Designing an antibody Fv against a response regulator receiver protein

The target is a response regulator receiver protein from Chloroflexota, possibly a single domain of a longer chain.

Target sequence: MVVIVDDEPEMRELLVEMLDREDIEALAVDPSNSMEAIRRLQPEVVLLDITMPSISGYDILENIRSDPLLCDTFVIMVTGLAGIEEVAAGLERGADDYITKPFSMEELVVRVRRGFR

Starting Fv: VH: EVQLVESGGGLVQPGGSLRLSCAASGYTYKYAFMNWVRQAPGKGLEWVGDIGNNPAQKNYNQNFKDRFTISRDKSKNTAYLQMNSLRAEDTAVYYCARLAFELDSSSAFDYWGQGTLVTVSS VL: DIQMTQSPSSLSASVGDRVTITCRASESITEFNNSLLNWFQQKPGKAPKLLIYSASTLQSGVPSRFSGSGSGTDFTLTISSLQPEDFATYYCHQSYYSSFAFGQGTKVEIK

The predicted pose of the binder on its target:
Amino acid sequence: MVVIVDDEPEMRELLVEMLDREDIEALAVDPSNSMEAIRRLQPEVVLLDITMPSISGYDILENIRSDPLLCDTFVIMVTGLAGIEEVAAGLERGADDYITKPFSMEELVVRVRRGFR
Amino acid sequence: EVQLVESGGGLVQPGGSLRLSCAASGYTYKYAFMNWVRQAPGKGLEWVGDIGNNPAQKNYNQNFKDRFTISRDKSKNTAYLQMNSLRAEDTAVYYCARLAFELDSSSAFDYWGQGTLVTVSS
Amino acid sequence: DIQMTQSPSSLSASVGDRVTITCRASESITEFNNSLLNWFQQKPGKAPKLLIYSASTLQSGVPSRFSGSGSGTDFTLTISSLQPEDFATYYCHQSYYSSFAFGQGTKVEIK
Repeated sequence: MVVIVDDEPEMRELLVEMLDREDIEALAVDPSNSMEAIRRLQPEVVLLDITMPSISGYDILENIRSDPLLCDTFVIMVTGLAGIEEVAAGLERGADDYITKPFSMEELVVRVRRGFR
Repeated sequence: EVQLVESGGGLVQPGGSLRLSCAASGYTYKYAFMNWVRQAPGKGLEWVGDIGNNPAQKNYNQNFKDRFTISRDKSKNTAYLQMNSLRAEDTAVYYCARLAFELDSSSAFDYWGQGTLVTVSS
Repeated sequence: DIQMTQSPSSLSASVGDRVTITCRASESITEFNNSLLNWFQQKPGKAPKLLIYSASTLQSGVPSRFSGSGSGTDFTLTISSLQPEDFATYYCHQSYYSSFAFGQGTKVEIK
């Protein structure tokens, strides 16, 4: 299953709908509930928005990587920032992949499926 | 309406085994965990463990993981607690409780069953 | 494993009193401004009832005289004006780690 961490309600609904069309089970959660959900559900993939007003996606990524039970979770960063330095920073912080807004359903699904092995 | 009903409690000798059931109605196990919580007579609440929608989503209190196993039957919307090598200190009321994840949900036990009594004595 | 310690273990109070119960976690259970600490009320012979979740959020149907506060390791349940139906045992519970834990309970009795 996939856990989606994004504070924008319309983006959460869109991502769940896109994955549902491909029979990929997904739960969207608010950033403040992210670690609780990830610890309990132990998803194969986390879609993690970088730019959120009160909680950075990088801080959540750091917490995932610091937890011995979660440190190998496949994390895809979702960003509106496409610069080489921003992507490199995300990968250096331990993300497995990234996706740049705007994206197609095909691009999303291909990257998500890589996390399922 | 969400309802949780425990069953299978009773009298058992030390060293024996017992399986408890928690039948749920009024919801499915999509993003919910069924928890077992016990309470010895005159004592406080003790979390035993839980199971989620995926059978691999199991968590145990370390004190019980060697003797207790949690399982589920999706077709019956039922969770089970298999207790082995029972001891006198396992005498307690055993509750099941729901933990649900929703968009704005908390990890709190919002629905509880009535409990089933397990007595371990010779 | 995280340990949850409640204080006091018991107290006697009168109707109308302000009651304060504390709960201490052995490690912080606050992450991203979300404190994963819940409060339950239990009456004899009954299942526990959820009062407060996320340290301070009142469960639907719970009277407003109940409130919760705290973050990190230190949390408080307050009953602003004790009513006859509030004589019960109260438990804190952490849901931060995969291995949950309850406090030992606080019994609130009639003075």

The site is largely helical, with an adjoining strand. Target R40 lies among VH F33, VH F101 and VL F100 and forms a salt bridge with VH D50. Nearby, target E36 and R39 offer more charge, while M35, I55 and I60 form a hydrophobic patch under VL F32.

Binder residues carry VH or VL, and unprefixed residues are the target's; numbering is sequential along each chain. All structures and binding effects here are computed, not measured. Each candidate is built on the incumbent, the best design so far.

1. With VH Q57->F, VL E31->Q and VL S98->A, the predicted hold on the target is far looser than the starting design's. The complex cannot be modelled reliably, so only the old contacts guide us. VL E31 pairs with R39, a salt bridge that glutamine cannot make, while VH Q57 hydrogen-bonds to the L41 backbone and the VL S98 backbone to R40. Disturbing any of these could contribute.

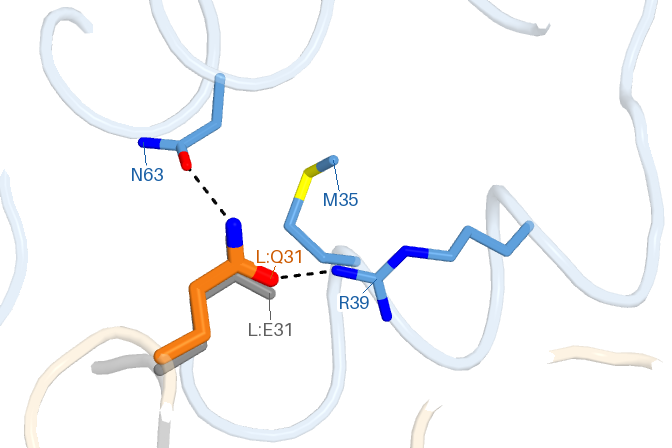
VL E31->Q near M35, R39 and N63, with the old side chain gray, the new one orange and target residues blue. Here and below, any dashes link polar atoms that lie close in one sampled model; the text counts only contacts that most of the models share.

2. The combination of VH N53->M, VH S107->T and VL S95->N is predicted to preserve affinity, so the starting design stays. VH T107 loses the serine's hydrogen bonds to E36, but VL N95 gains one to the same glutamate, plausibly an even trade. VH N53 only grazes E25, and the methionine finds no lasting partner.

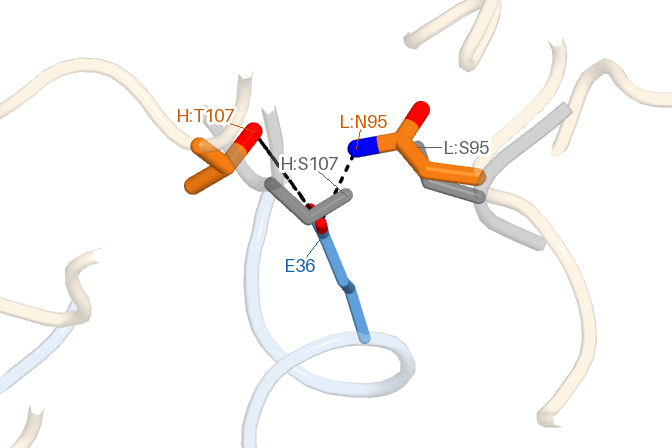
VH S107->T and VL S95->N beside target E36.

3. With VH S105->N introduced, computed affinity holds steady, and the change is not kept. The backbone hydrogen bond to N33 fades to a marginal contact, while VH F101 picks up L27. That bond seems either minor or easily compensated.

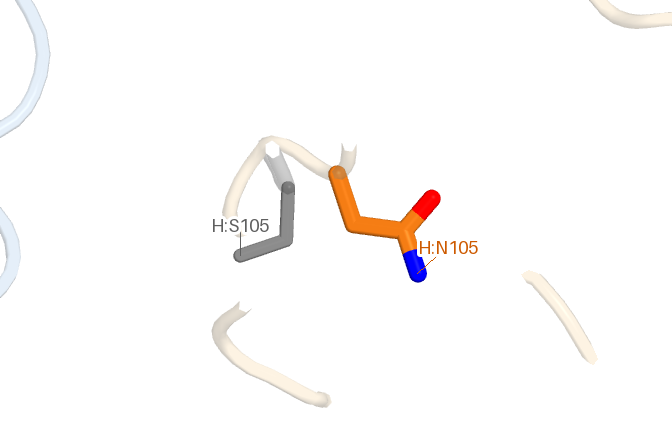
VH S105->N, with no target residue near enough to draw.

4. Against the incumbent, the candidate carrying VH Y31->V, VH L99->F and VL F32->V has a much weaker predicted grip. No dependable binding mode emerges. In the incumbent, VH Y31 rests on M1, E25 and L27, and VL F32 covers the hydrophobic patch; valine probably cannot span either surface. Phenylalanine at VH 99 might also crowd R40, but these effects cannot be separated.

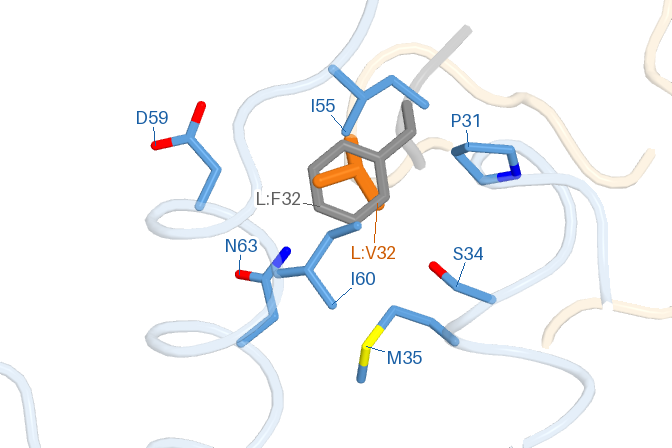
VL F32->V among target residues including M35, I55, D59 and I60.

5. VH G52->Y is predicted to enhance affinity and gives a new incumbent. Glycine has no stable contact here, whereas the tyrosine ring lies against M1 and L41. The neighbours adjust: VH N54 engages E25 and VH P55 meets M1, while VH Y31 lets go of M1 and the A26 backbone, and VH Q57 loses its bond to L41. This lone change earns the credit, most likely by burying more hydrophobic surface.

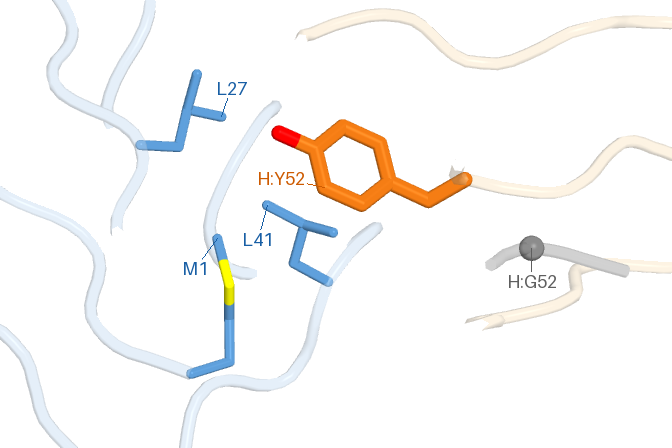
VH G52->Y with target M1, L27 and L41.

6. With VH L99->S, VL S95->N and VL S98->A, modelled affinity rises, and all three are carried forward. The leucine, by now only brushing R40, gives way to a serine that hydrogen-bonds to it. VH N35 and VH S107 also gain bonds to R40, as those from the VL 97 and VL 98 backbone disappear. VL N95 again bonds to E36. A small polar residue may suit the guanidinium better than leucine does, though no single change is isolated.

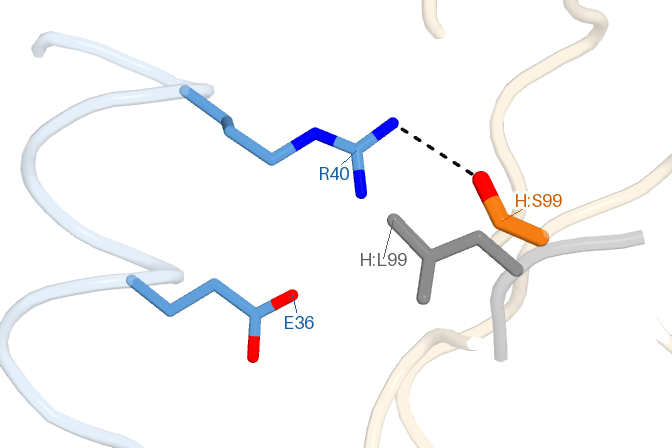
VH L99->S beside target E36 and R40.

7. The candidate with VH S105->R, VL L36->V and VL Y96->F is expected to hold the target less firmly than the incumbent. VH R105 loses the backbone bond to N33, and the shorter VL V36 scarcely reaches E36. VL F96 still lies against R39 but loses its backbone hydrogen bond, which suggests a loop shift, since that bond does not use the hydroxyl. New bonds elsewhere to E36 and N63 apparently fail to compensate.

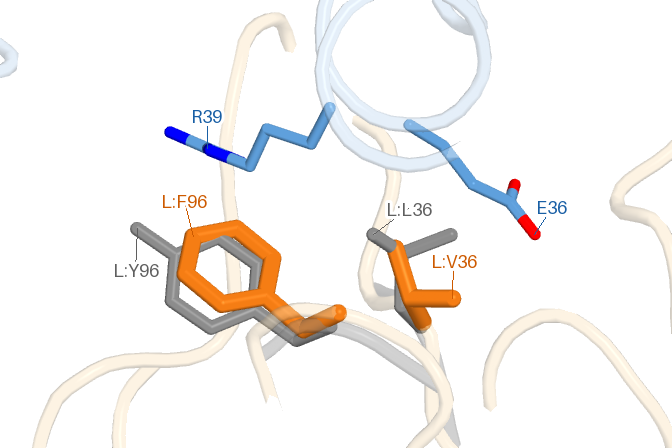
VL Y96->F and VL L36->V with target E36 and R39.

8. Together, VH N59->E, VH L103->Q and VL L36->W are predicted to reduce affinity sharply. VH E59 drops the asparagine's bond to the R40 backbone, and VH N35 also releases R40. VH Q103 trades packing against R12 for a main-chain bond with D30, while VL W36 spreads across N33 and E36. A weakened network around R40 is one plausible cause, despite the added contacts.

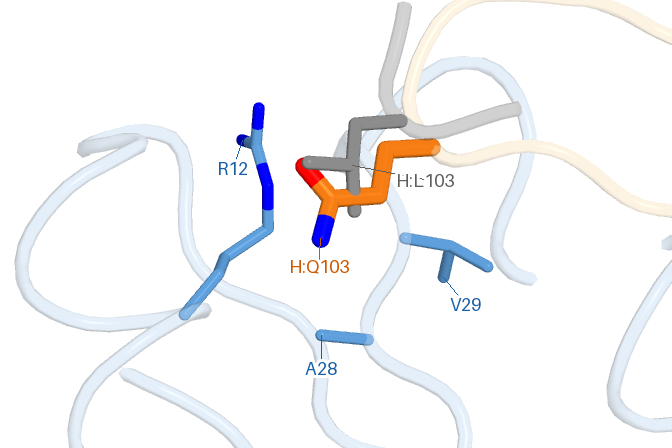
VH L103->Q near target R12, A28 and V29.

9. With VH N35->Y, VL E31->L and VL F32->W in place, computed affinity falls steeply. The Fv cannot be placed with confidence, so the new contacts are unknown. Tyrosine may be too bulky where VH N35 bonds to R40, leucine cannot keep the salt bridge to R39, and tryptophan may fit the hydrophobic patch poorly.

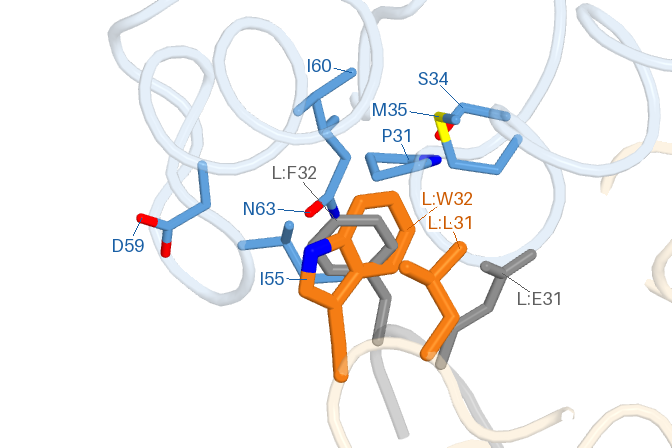
VL F32->W and VL E31->L near target M35, I55, I60 and N63.

10. Judged against the incumbent, the modelled hold with VH P55->K, VH F101->I and VL F32->T is far looser. VL T32 leaves the hydrophobic patch and bonds to the S32 backbone instead. VH I101 keeps L27 and A37 but no longer reaches V29 or E36, while VH K55 still meets M1. Losing both aromatic rings is the likeliest explanation, although the salt bridge from VH D104 to R12 and the bond from VH S107 to R40 also go.

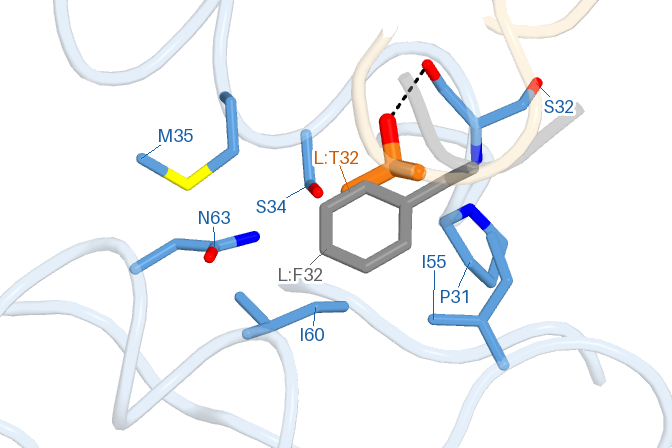
VL F32->T with target residues including S32, M35, I55 and I60.

11. The set VH Y52->F, VH L103->V and VL F32->V is predicted to lower affinity greatly. Each smaller side chain covers less: VH F52 keeps L41 but loses M1, VH V103 hardly reaches R12, and VL V32 retains only I55 and I60. The same VH D104 and VH S107 interactions vanish again. Hydrophobic character without sufficient reach seems inadequate, though the loss cannot be assigned to one position.

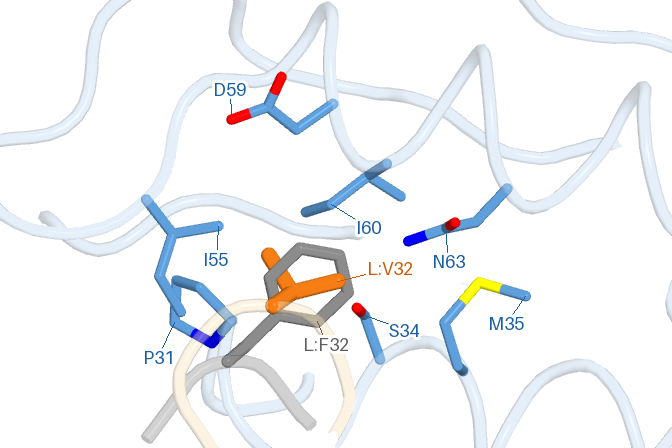
VL F32->V beside target M35, I55, D59, I60 and N63.

12. With VH L103->Y, VH S105->R and VL Y97->T introduced, predicted affinity rises, and this candidate becomes the incumbent. VH Y103 both lies against R12 and makes the main-chain bond with D30, combining what leucine and glutamine do separately. VH R105 keeps the backbone bond to N33 this time, while VL T97 gives up contact with R39. Elsewhere, VL E31 regains N63 and VL A98 meets R40, but the links from VH N35 to R40, VH D104 to R12 and VL F32 to M35 lapse. The new tyrosine is an attractive explanation, but it is not tested alone.

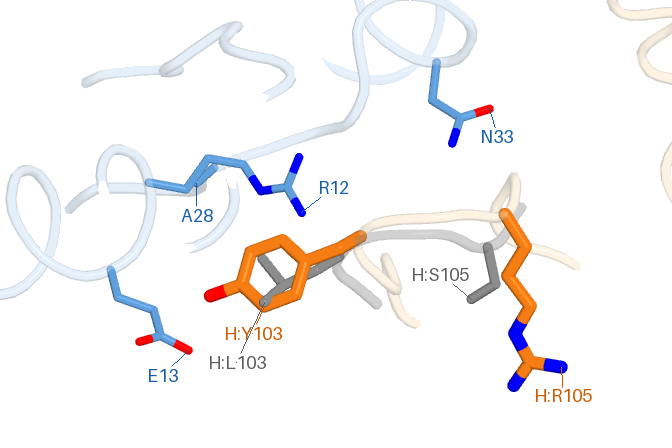
VH L103->Y and VH S105->R with target R12, E13, A28 and N33.

13. The VL L36->H candidate's computed hold is neither firmer nor looser, so the incumbent stays. Histidine keeps the packing against E36 and adds a hydrogen bond to it. That glutamate already has polar partners, and another may barely repay the cost of shedding water.

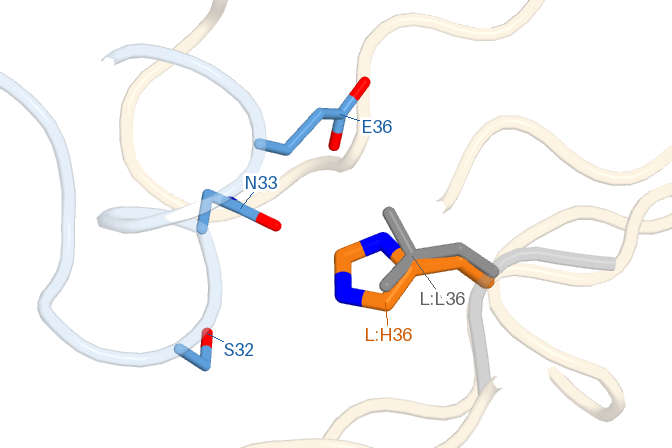
VL L36->H near target S32, N33 and E36.

14. Combining VH N54->S, VL L36->H and VL F100->L is expected to leave affinity about the same, and none is adopted. VH S54 keeps the hydrogen bond to E25, with VH P55 taking over the packing there. VL H36 again bonds to E36, and VL L100 still flanks R40. Each replacement seems to cover the main job of the old residue.

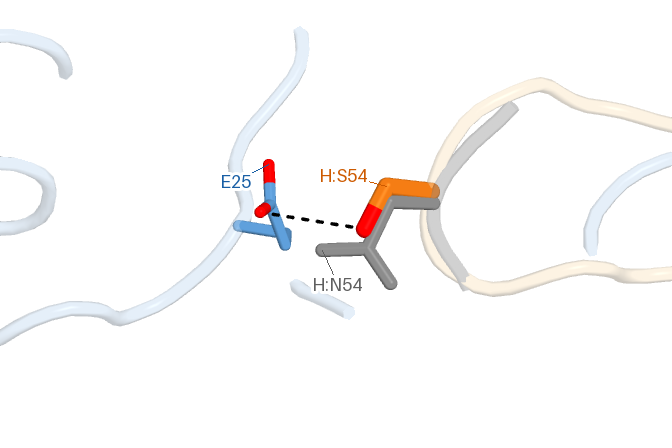
VH N54->S beside target E25.

15. With VH N54->S, VL N34->Q and VL L36->H, modelled affinity holds level and the incumbent remains. VH S54 again bonds to E25, and VL Q34 bonds to S32 and N33 much as the asparagine does. VL H36 now only skims the target, which suggests its bond to E36 is worth little.

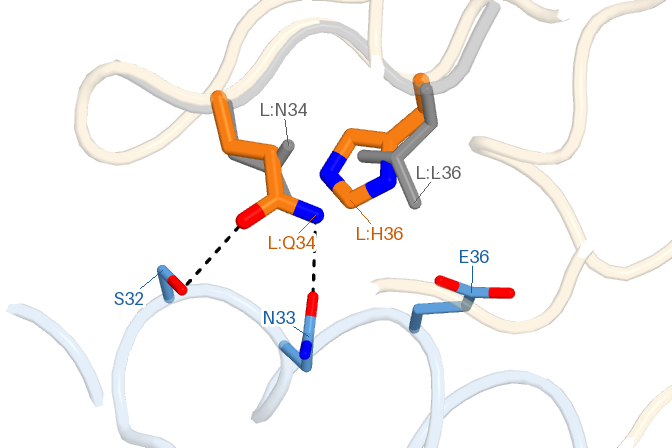
VL N34->Q and VL L36->H with target S32, N33 and E36.

16. With VL N34->Q alone, the predicted grip is about the same as the incumbent's, and the change is not kept. Here glutamine loses the hydrogen bonds to S32 and N33 and merely brushes S32. Since the outcome is similar with or without those bonds, they probably contribute little.

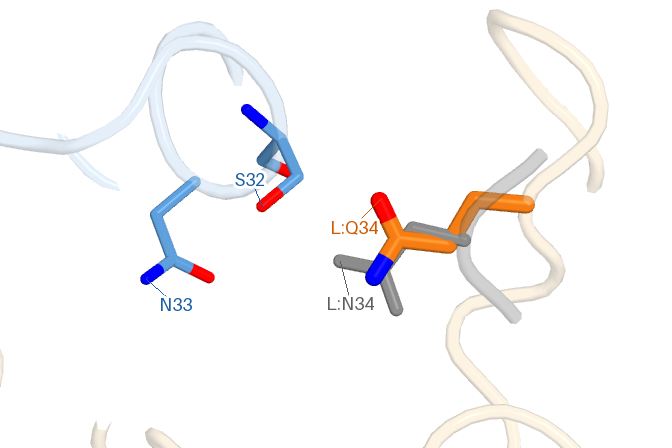
VL N34->Q beside target S32 and N33.

The best design overall is candidate 12, which has a confidently modelled interface and is predicted to bind far better than the start. It carries VH G52->Y, VH L99->S, VH L103->Y, VH S105->R, VL S95->N, VL Y97->T and VL S98->A.

Final Fv: VH: EVQLVESGGGLVQPGGSLRLSCAASGYTYKYAFMNWVRQAPGKGLEWVGDIYNNPAQKNYNQNFKDRFTISRDKSKNTAYLQMNSLRAEDTAVYYCARSAFEYDRSSAFDYWGQGTLVTVSS VL: DIQMTQSPSSLSASVGDRVTITCRASESITEFNNSLLNWFQQKPGKAPKLLIYSASTLQSGVPSRFSGSGSGTDFTLTISSLQPEDFATYYCHQNYTASFAFGQGTKVEIK

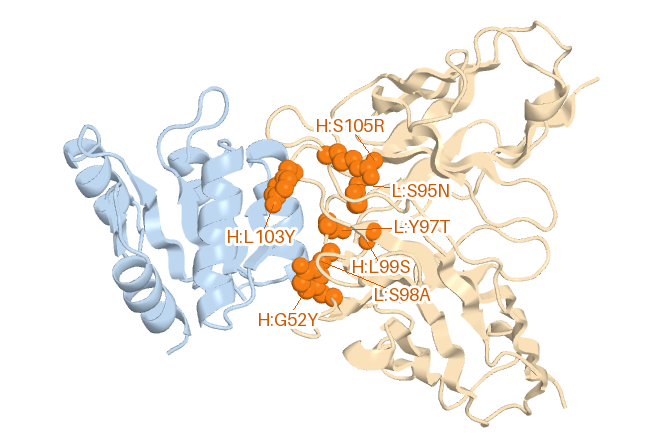
The whole final complex, with the target pale blue, the binder pale orange and side chains that differ from the start as orange spheres.

The predictions favor a binder that surrounds target R40 with polar partners and nonpolar walls. VH D50 supplies the countercharge, the small VH S99 and VH S107 supply hydrogen bonds, and VH N59 holds the backbone. VH F33 and VL F100 form the walls, and leucine appears acceptable at the latter. Alongside, VL N95 and VH S107 bond to E36, while acidic VL E31 and aromatic VL Y96 engage R39.

Around this centre, the models favor aromatic side chains with enough reach. The clearest case is VH Y52 over M1 and L41. Support for VH F101 over L27, V29 and A37, VH Y103 against R12 and VL F32 on I55 and I60 comes only from combined changes, though every candidate that replaces VL F32 fares far worse. There is more latitude at VH 54 (asparagine or serine), VL 34 (asparagine or glutamine) and VL 36 (leucine or histidine), where an extra hydrogen bond brings no predicted gain. The predictions argue against shrinking these outer aromatics, removing the charge opposite R39 or putting bulky residues at VH 35 and VH 99 beside R40.